Sequence variants of a minibinder against a putative pterin-4-alpha-carbinolamine dehydratase

The target was a putative pterin-4-alpha-carbinolamine dehydratase from Micromonosporaceae.

Target sequence: MRALFGGRAKHDYLSDALTLLSGWTREGEQIRRTLVIDDTQHAALTERVKVVADALHLRPEISRRADRTQIRVGHGQEPLSEGEVLLAARIEDAYRAVTQS

Starting binder sequence: SLTPEEQADNLKTARIETLAEIMANQKRRGDPGAQRRRAELRRIYGRLAARWSALLEEVARLRAQ

In silico complex, binder last:
């Protein structure tokens, strides 16, 4: 197909979604979120994240060191899926809920 | 009622959800129902982007007061 100015170009919707997920850092085929939250917020966030991850049939990795909680999404061996993008959005909702009174 | 910041957060979430649905729909090539849904999703995404732009303008006006 010639490069017509009115022709369709493949759109990178994953890249658009990751741009909107501005607090997330891409590391290969994973994305990572690091949050500065206290132990109570960490416990509440972890509970909420487990619920939404179970509903999406995904297994994010959640770890805690000092005042930092880190959440990793993605297998690392395959490109990020729409489900993983959606999980990251749900994690942002959960973070907002546990940090806003 | 929602603050402008809360409205912006909700719109951001809706934009991401719509993009995720478009990504999923792209895997269903050749299905007429999926093609119609994809066209609808692109219109939804366009409306959300317009609402986002309008909200950012409103926030700028309020902060300039």
């Amino acid at each position: 197909m010639r490069a017509l100015f009115g022709g369709r170009a493949k759109h990178d919707y994953l890249s658009d979604a990751l741009t909107l997920l501005s607090g997330w850092t891409r590391e290969g085929e994973q994305i990572r979120r690091t949050l500065v939250i206290d132990d109570t917020q960490h416990a509440a966030l972890t509970e909420r994240v487990k619920v939404v991850a179970d509903a999406l049939h995904l297994r994010p990795e959640i770890s805690r060191r000092a005042d930092r909680t880190q959440i990793r999404v993605g297998h690392g061996q395959e490109p990020l899926s729409e489900g993983e993008v959606l999980l990251a959005a749900r994690i942002e909702d959960a973070y907002r809920a546990v940090t806003q009174s | 009622s929602l603050t402008p910041e809360e409205q912006a957060d909700n719109l951001k979430t809706a934009r991401i959800e719509t993009l995720a649905e478009i990504m999923a729909n792209q895997k269903r090539r050749g299905d007429p129902g999926a093609q119609r849904r994809r066209a609808e999703l692109r219109r939804i995404y366009g409306r959300l982007a317009a609402r986002w732009s309008a909200l950012l303008e409103e926030v700028a006006r309020l902060r300039a007061q």

All structures, and all effects of mutations on binding, were computed rather than measured.

The first step, D9Y+R42E, raised predicted affinity. On binder helix 1, Asp9 had only rested against target Arg96, whereas Tyr9 also hydrogen-bonded to the side chain and backbone of target Asp93, an acidic neighbour that probably suited aspartate poorly. On helix 2, Glu42 preserved the arginine's hydrogen bond to target Tyr13 and added a salt bridge to target Arg8. Either mutation could explain the gain, and both entered the working design.

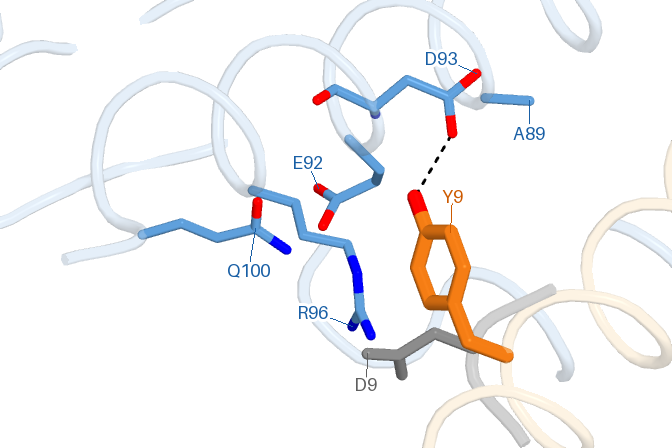
D9Y beside target Glu92, Asp93 and Arg96, with the old side chain in gray, the new one in orange and target residues in blue. These views use one predicted model apiece and draw its polar contacts as dashes; the text follows the consensus of the predictions, so the two can differ.

With E17W+M23W, both on helix 1, predicted binding was far weaker. Trp17 still touched target Leu86 and Arg90 but could not form the glutamate's salt bridge to the latter. Trp23 retained the methionine's contacts with target Tyr13, Leu14, Ser81, Glu82 and Val85 and also reached Leu80, although its rigid ring may have fitted less well than a flexible chain.

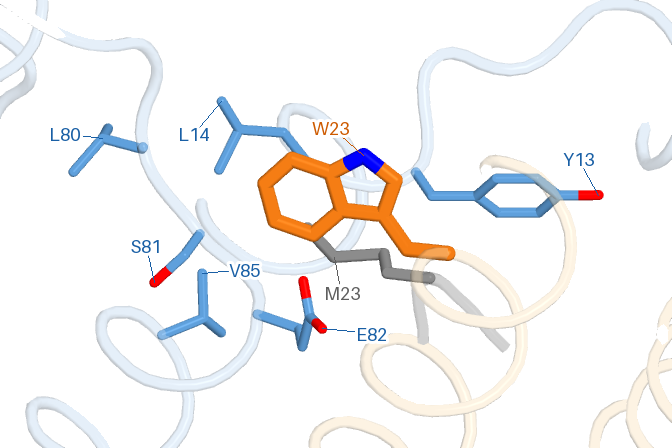
M23W among target Tyr13, Leu14, Leu80, Ser81, Glu82 and Val85.

The single mutation L19Y scored far below the working design. Leu19 had lain against target Tyr13, Asp16 and Ala17, and with tyrosine there the binder could not be placed reliably. This part of helix 1 probably sat too close to the target to admit a longer, polar-tipped ring.

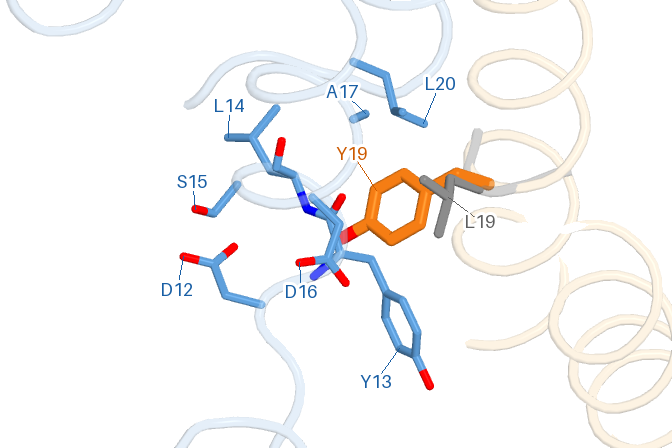
L19Y, overlaid on the earlier design's pose, near target Tyr13, Asp16, Ala17 and Leu20.

R15Y+A20F was predicted to be strongly deleterious and left the binding mode uncertain. On helix 1, Arg15 had contacted target Leu20, while Ala20 had faced target Glu82 and Leu86. Crowding by a phenyl ring in place of a small alanine was a plausible cause, though the two effects were not separated.

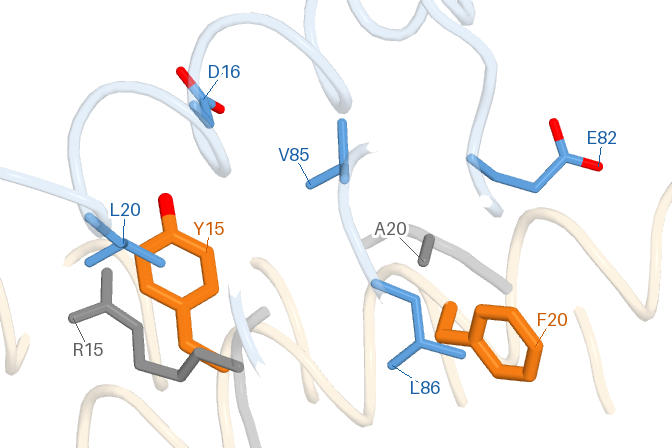
A20F and R15Y with target Asp16, Leu20, Glu82, Val85 and Leu86.

When Y9Q+L19Y was tried, predicted affinity fell steeply, and no dependable model of the complex emerged. The step removed the tyrosine that bonded to target Asp93, but L19Y had been very damaging alone, so little could be concluded about Gln9 in the binder.

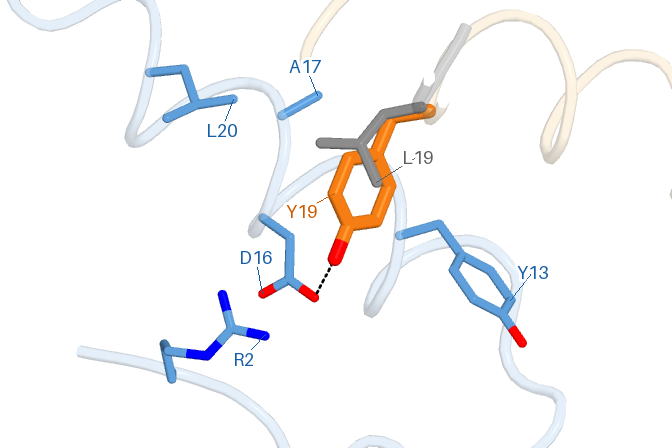
L19Y alongside target Tyr13, Asp16, Ala17 and Leu20.

The pair L11T+P32E scored below the working design. Neither position 11 on helix 1 nor position 32 on helix 2 touched the target consistently, before or after mutation, so the contacts did not explain the loss.

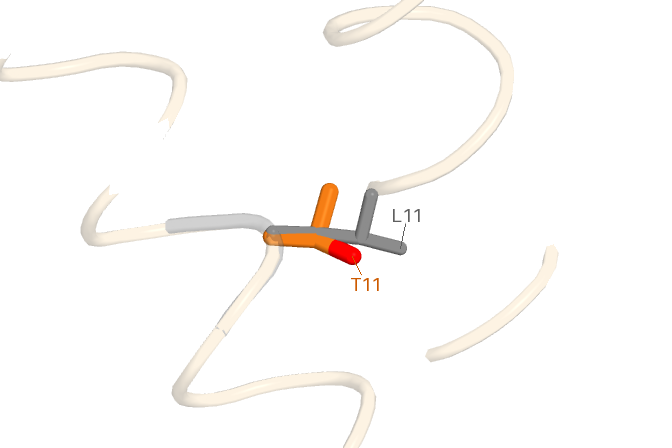
L11T, with no target residue near enough to be drawn.

R15M alone was predicted to be beneficial. Methionine lay against target Leu20, as arginine had, and Trp52 on binder helix 2 now met the same leucine. An uncharged, flexible side chain probably made a better partner for this hydrophobic spot. The mutation was carried forward.

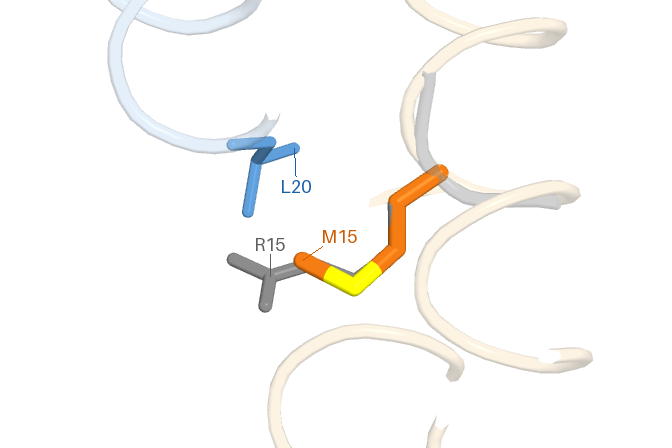
R15M next to target Leu20.

R29P, in the loop between the binder's helices, left predicted affinity about the same. Neither residue engaged the target steadily, and although binder Met23 lost its contact with target Ser81, this had no evident cost. The working design kept Arg29.

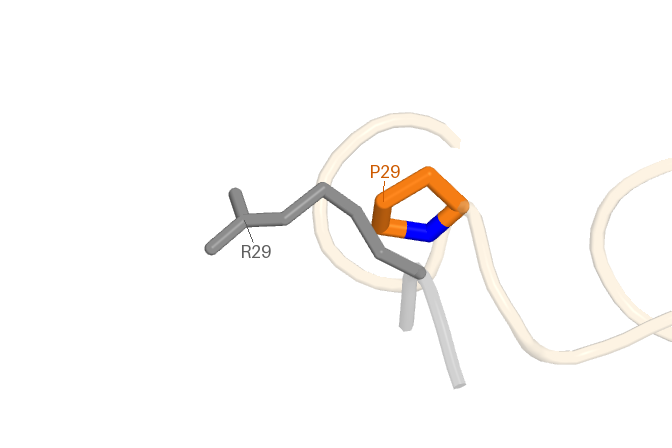
R29P, with no target residue within drawing distance.

M15Y+K27G made predicted binding much weaker. Binder Tyr15 still reached target Leu20, but Gly27 gave up the salt bridge from Lys27 to target Glu82 and may also have loosened the end of helix 1. New contacts from binder Tyr45 to target Tyr13 and Asp16 did not compensate. Each mutation's share of the loss remained unknown.

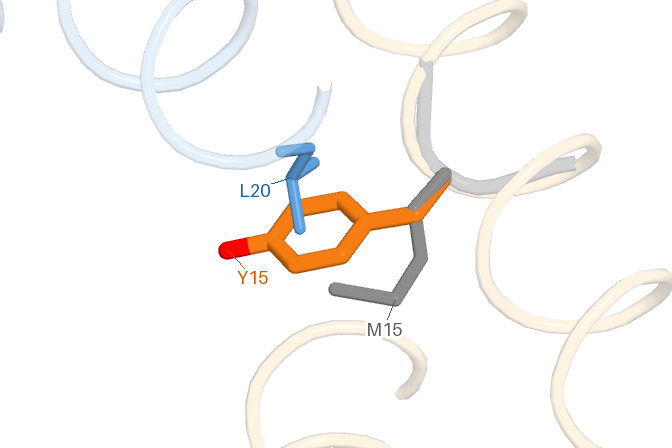
M15Y next to target Leu20.

The conservative pair E6D+I22V, on helix 1, was predicted to be neutral and was not retained. Asp6 formed a salt bridge with target Arg96, which Glu6 had only grazed, while Val22 maintained the isoleucine's contact with target Tyr13. An ion pair at the edge of an interface competes with water, which may explain the lack of a net gain.

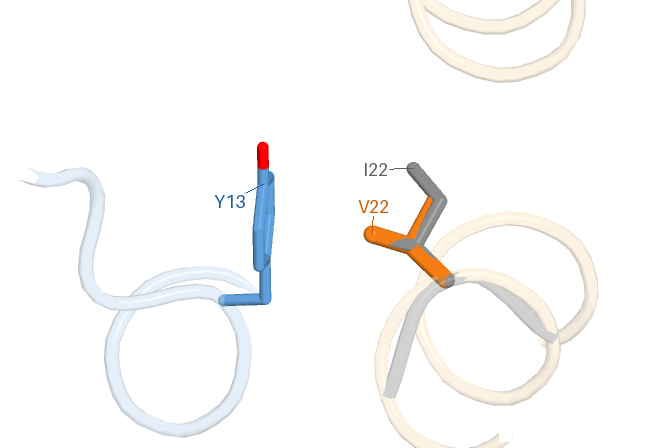
I22V beside target Tyr13.

With A20L+A24G, predicted affinity fell. Binder Leu20 added target Val85 to the alanine's contacts, and Gly24 made a backbone hydrogen bond to target Glu82, against which Ala24 had rested. However, binder Met23 lost target Ser81 and Val85, and binder Glu17 lost target Leu86. The leucine may have displaced its neighbours, or the glycine may have destabilised helix 1.

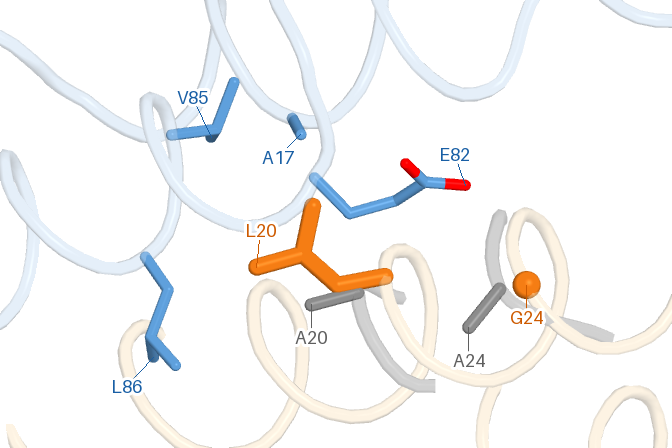
A20L and A24G with target Ala17, Glu82, Val85 and Leu86.

I16F+E42R scored far below the working design, and no convincing bound arrangement was found. Binder Ile16 had nestled against target Leu20 and Leu21, and binder Glu42 had hydrogen-bonded to target Tyr13. Because Arg42 had made that bond in the starting design, an ill-fitting ring at position 16 seemed the likelier cause, although the reversion may have contributed.

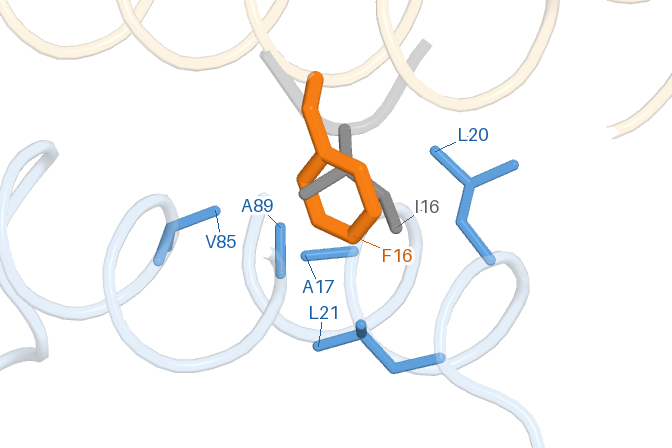
I16F among target Ala17, Leu20, Leu21, Val85 and Ala89.

For L11T+R38I, predicted binding was stronger, and both mutations joined the working design. Binder position 11 still had no lasting target contact, and Ile38 on helix 2 only brushed target Tyr13, as Arg38 had. Binder Glu17 ceased to touch target Leu86, so the contacts offered no clear reason for the gain. The earlier loss with L11T+P32E hinted that R38I was the helpful partner, but it was never tested alone.

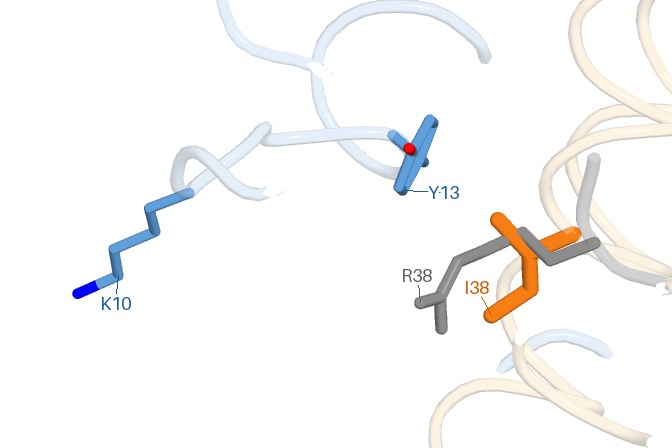
R38I near target Lys10 and Tyr13.

E6W+M23Y lowered predicted affinity sharply and left the binder without a well-defined position on the target. Binder Glu6 had scarcely reached target Arg96, whereas Met23 had filled the space between target Tyr13, Leu14, Glu82 and Val85. As with the earlier tryptophan, the result suggested that this site disfavoured aromatic rings, though both variants carried a second mutation.

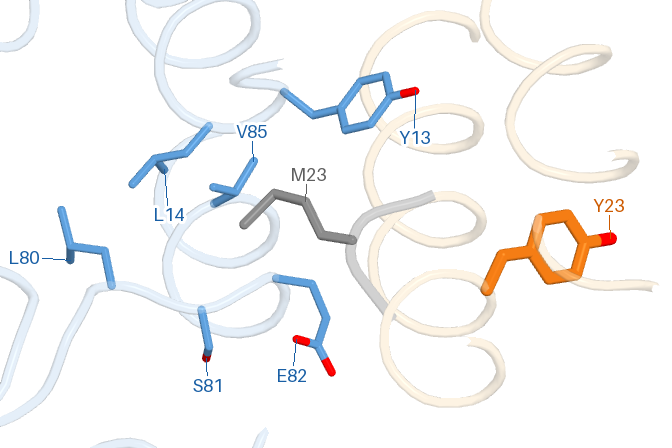
M23Y, overlaid on the earlier design's pose, among target Tyr13, Leu14, Glu82 and Val85.

A14S+N25L scored about level with the working design and was set aside. Both helix 1 positions lacked stable contact with the target in either form, consistent with their tolerating these changes in polarity.

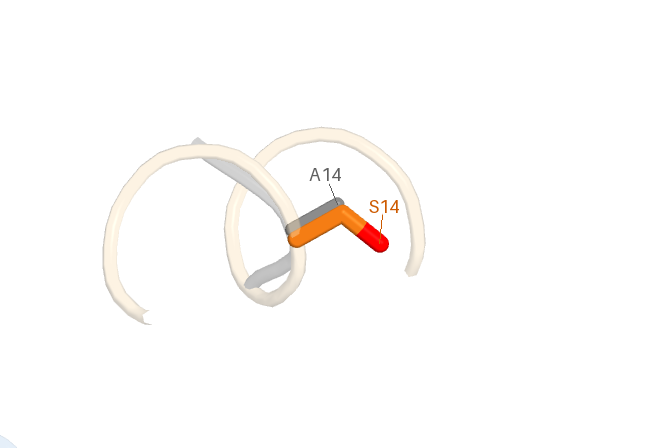
A14S, with no target residue close enough to appear.

After A20V+I22L, predicted binding was essentially unchanged, and neither mutation was kept. Binder Val20 touched target Val85 as well as Glu82 and Leu86, Leu22 took over the contact with target Tyr13, and binder Gln26 gained a hydrogen bond to the backbone of target His11. Position 20 apparently had room for a modest increase in size.

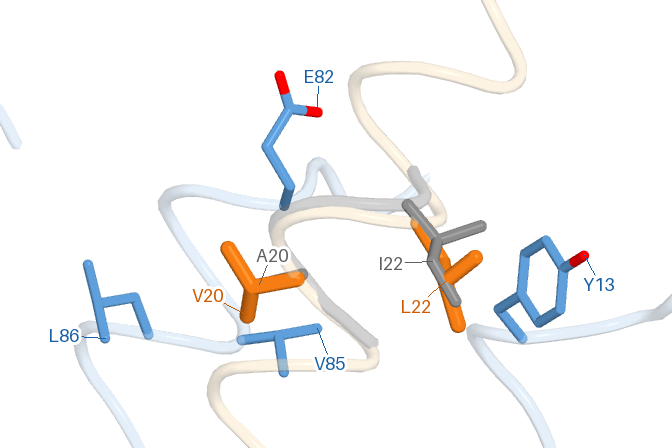
A20V and I22L with target Tyr13, Glu82, Val85 and Leu86.

Y9K+K27I was predicted to be highly deleterious, and the complex could not be modelled with confidence. The step removed polar anchors at opposite ends of helix 1: Tyr9, which bonded to target Asp93 and the backbone of Glu92, and Lys27, which paired with target Glu82. Lys9 may also have been repelled by target Arg96.

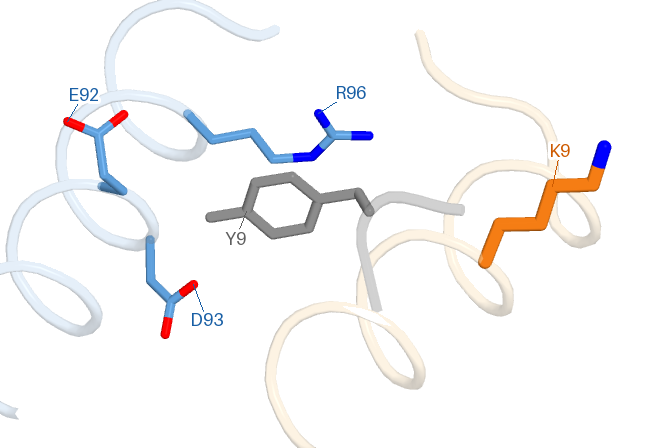
Y9K, overlaid on the earlier design's pose, beside target Glu92, Asp93 and Arg96.

E17Y+I22M had little effect on predicted affinity and was not adopted. Binder Tyr17 traded the salt bridge to target Arg90 for packing against target Leu86 and Ala89, while Met22 stayed against target Tyr13. Binder Gln26 bonded to the backbone of target His11, and binder Glu42 gained packing against target Tyr13. These additions may have offset the lost ion pair.

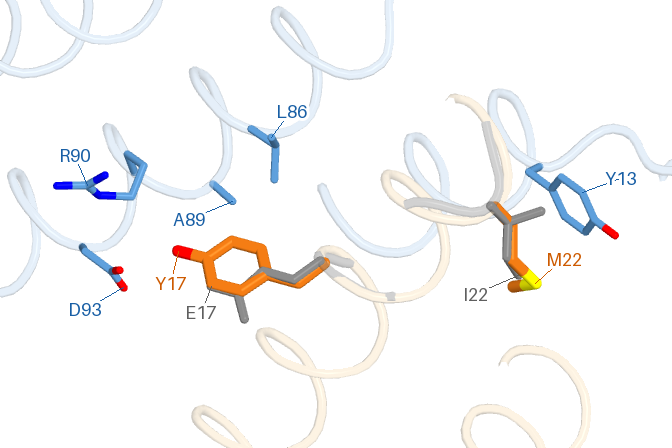
E17Y and I22M with target Tyr13, Leu86, Ala89 and Arg90.

The best design overall carried D9Y+L11T+R15M+R38I+R42E. It scored far above the starting design, and its interface was predicted with confidence.

Final binder sequence: SLTPEEQAYNTKTAMIETLAEIMANQKRRGDPGAQRRIAELERIYGRLAARWSALLEEVARLRAQ

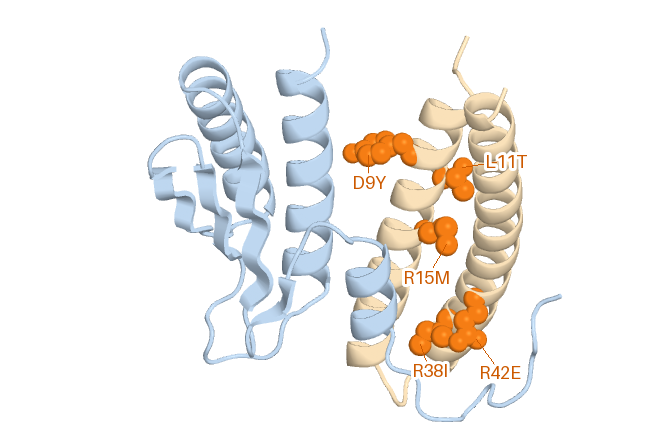
The final complex, with the target in pale blue, the binder in pale orange and side chains that differ from the start as orange spheres.

Taken together, the predictions favoured a binder helix with a non-aromatic, hydrophobic centre. Binder Met15 and Ile16 covered target Leu20, supported by Lys12 and by Trp52 from helix 2. Binder Leu19 met target Tyr13, Asp16 and Ala17, and the flexible Met23 reached between target Leu14 and Val85. Small residues suited binder positions 20 and 24, opposite target Glu82, while position 22 accepted several aliphatic side chains against target Tyr13.

Around this centre, the predictions favoured polar anchors on the binder: Tyr9 for target Glu92 and Asp93, Lys27 for target Glu82, and Glu42 for target Tyr13. The salt bridge from binder Glu17 to target Arg90 appeared replaceable. The changes to avoid were aromatic rings at binder positions 15, 16, 19, 20 and 23, glycine within helix 1, and removal of Tyr9 or Lys27, although of these only tyrosine at position 19 was tested in isolation.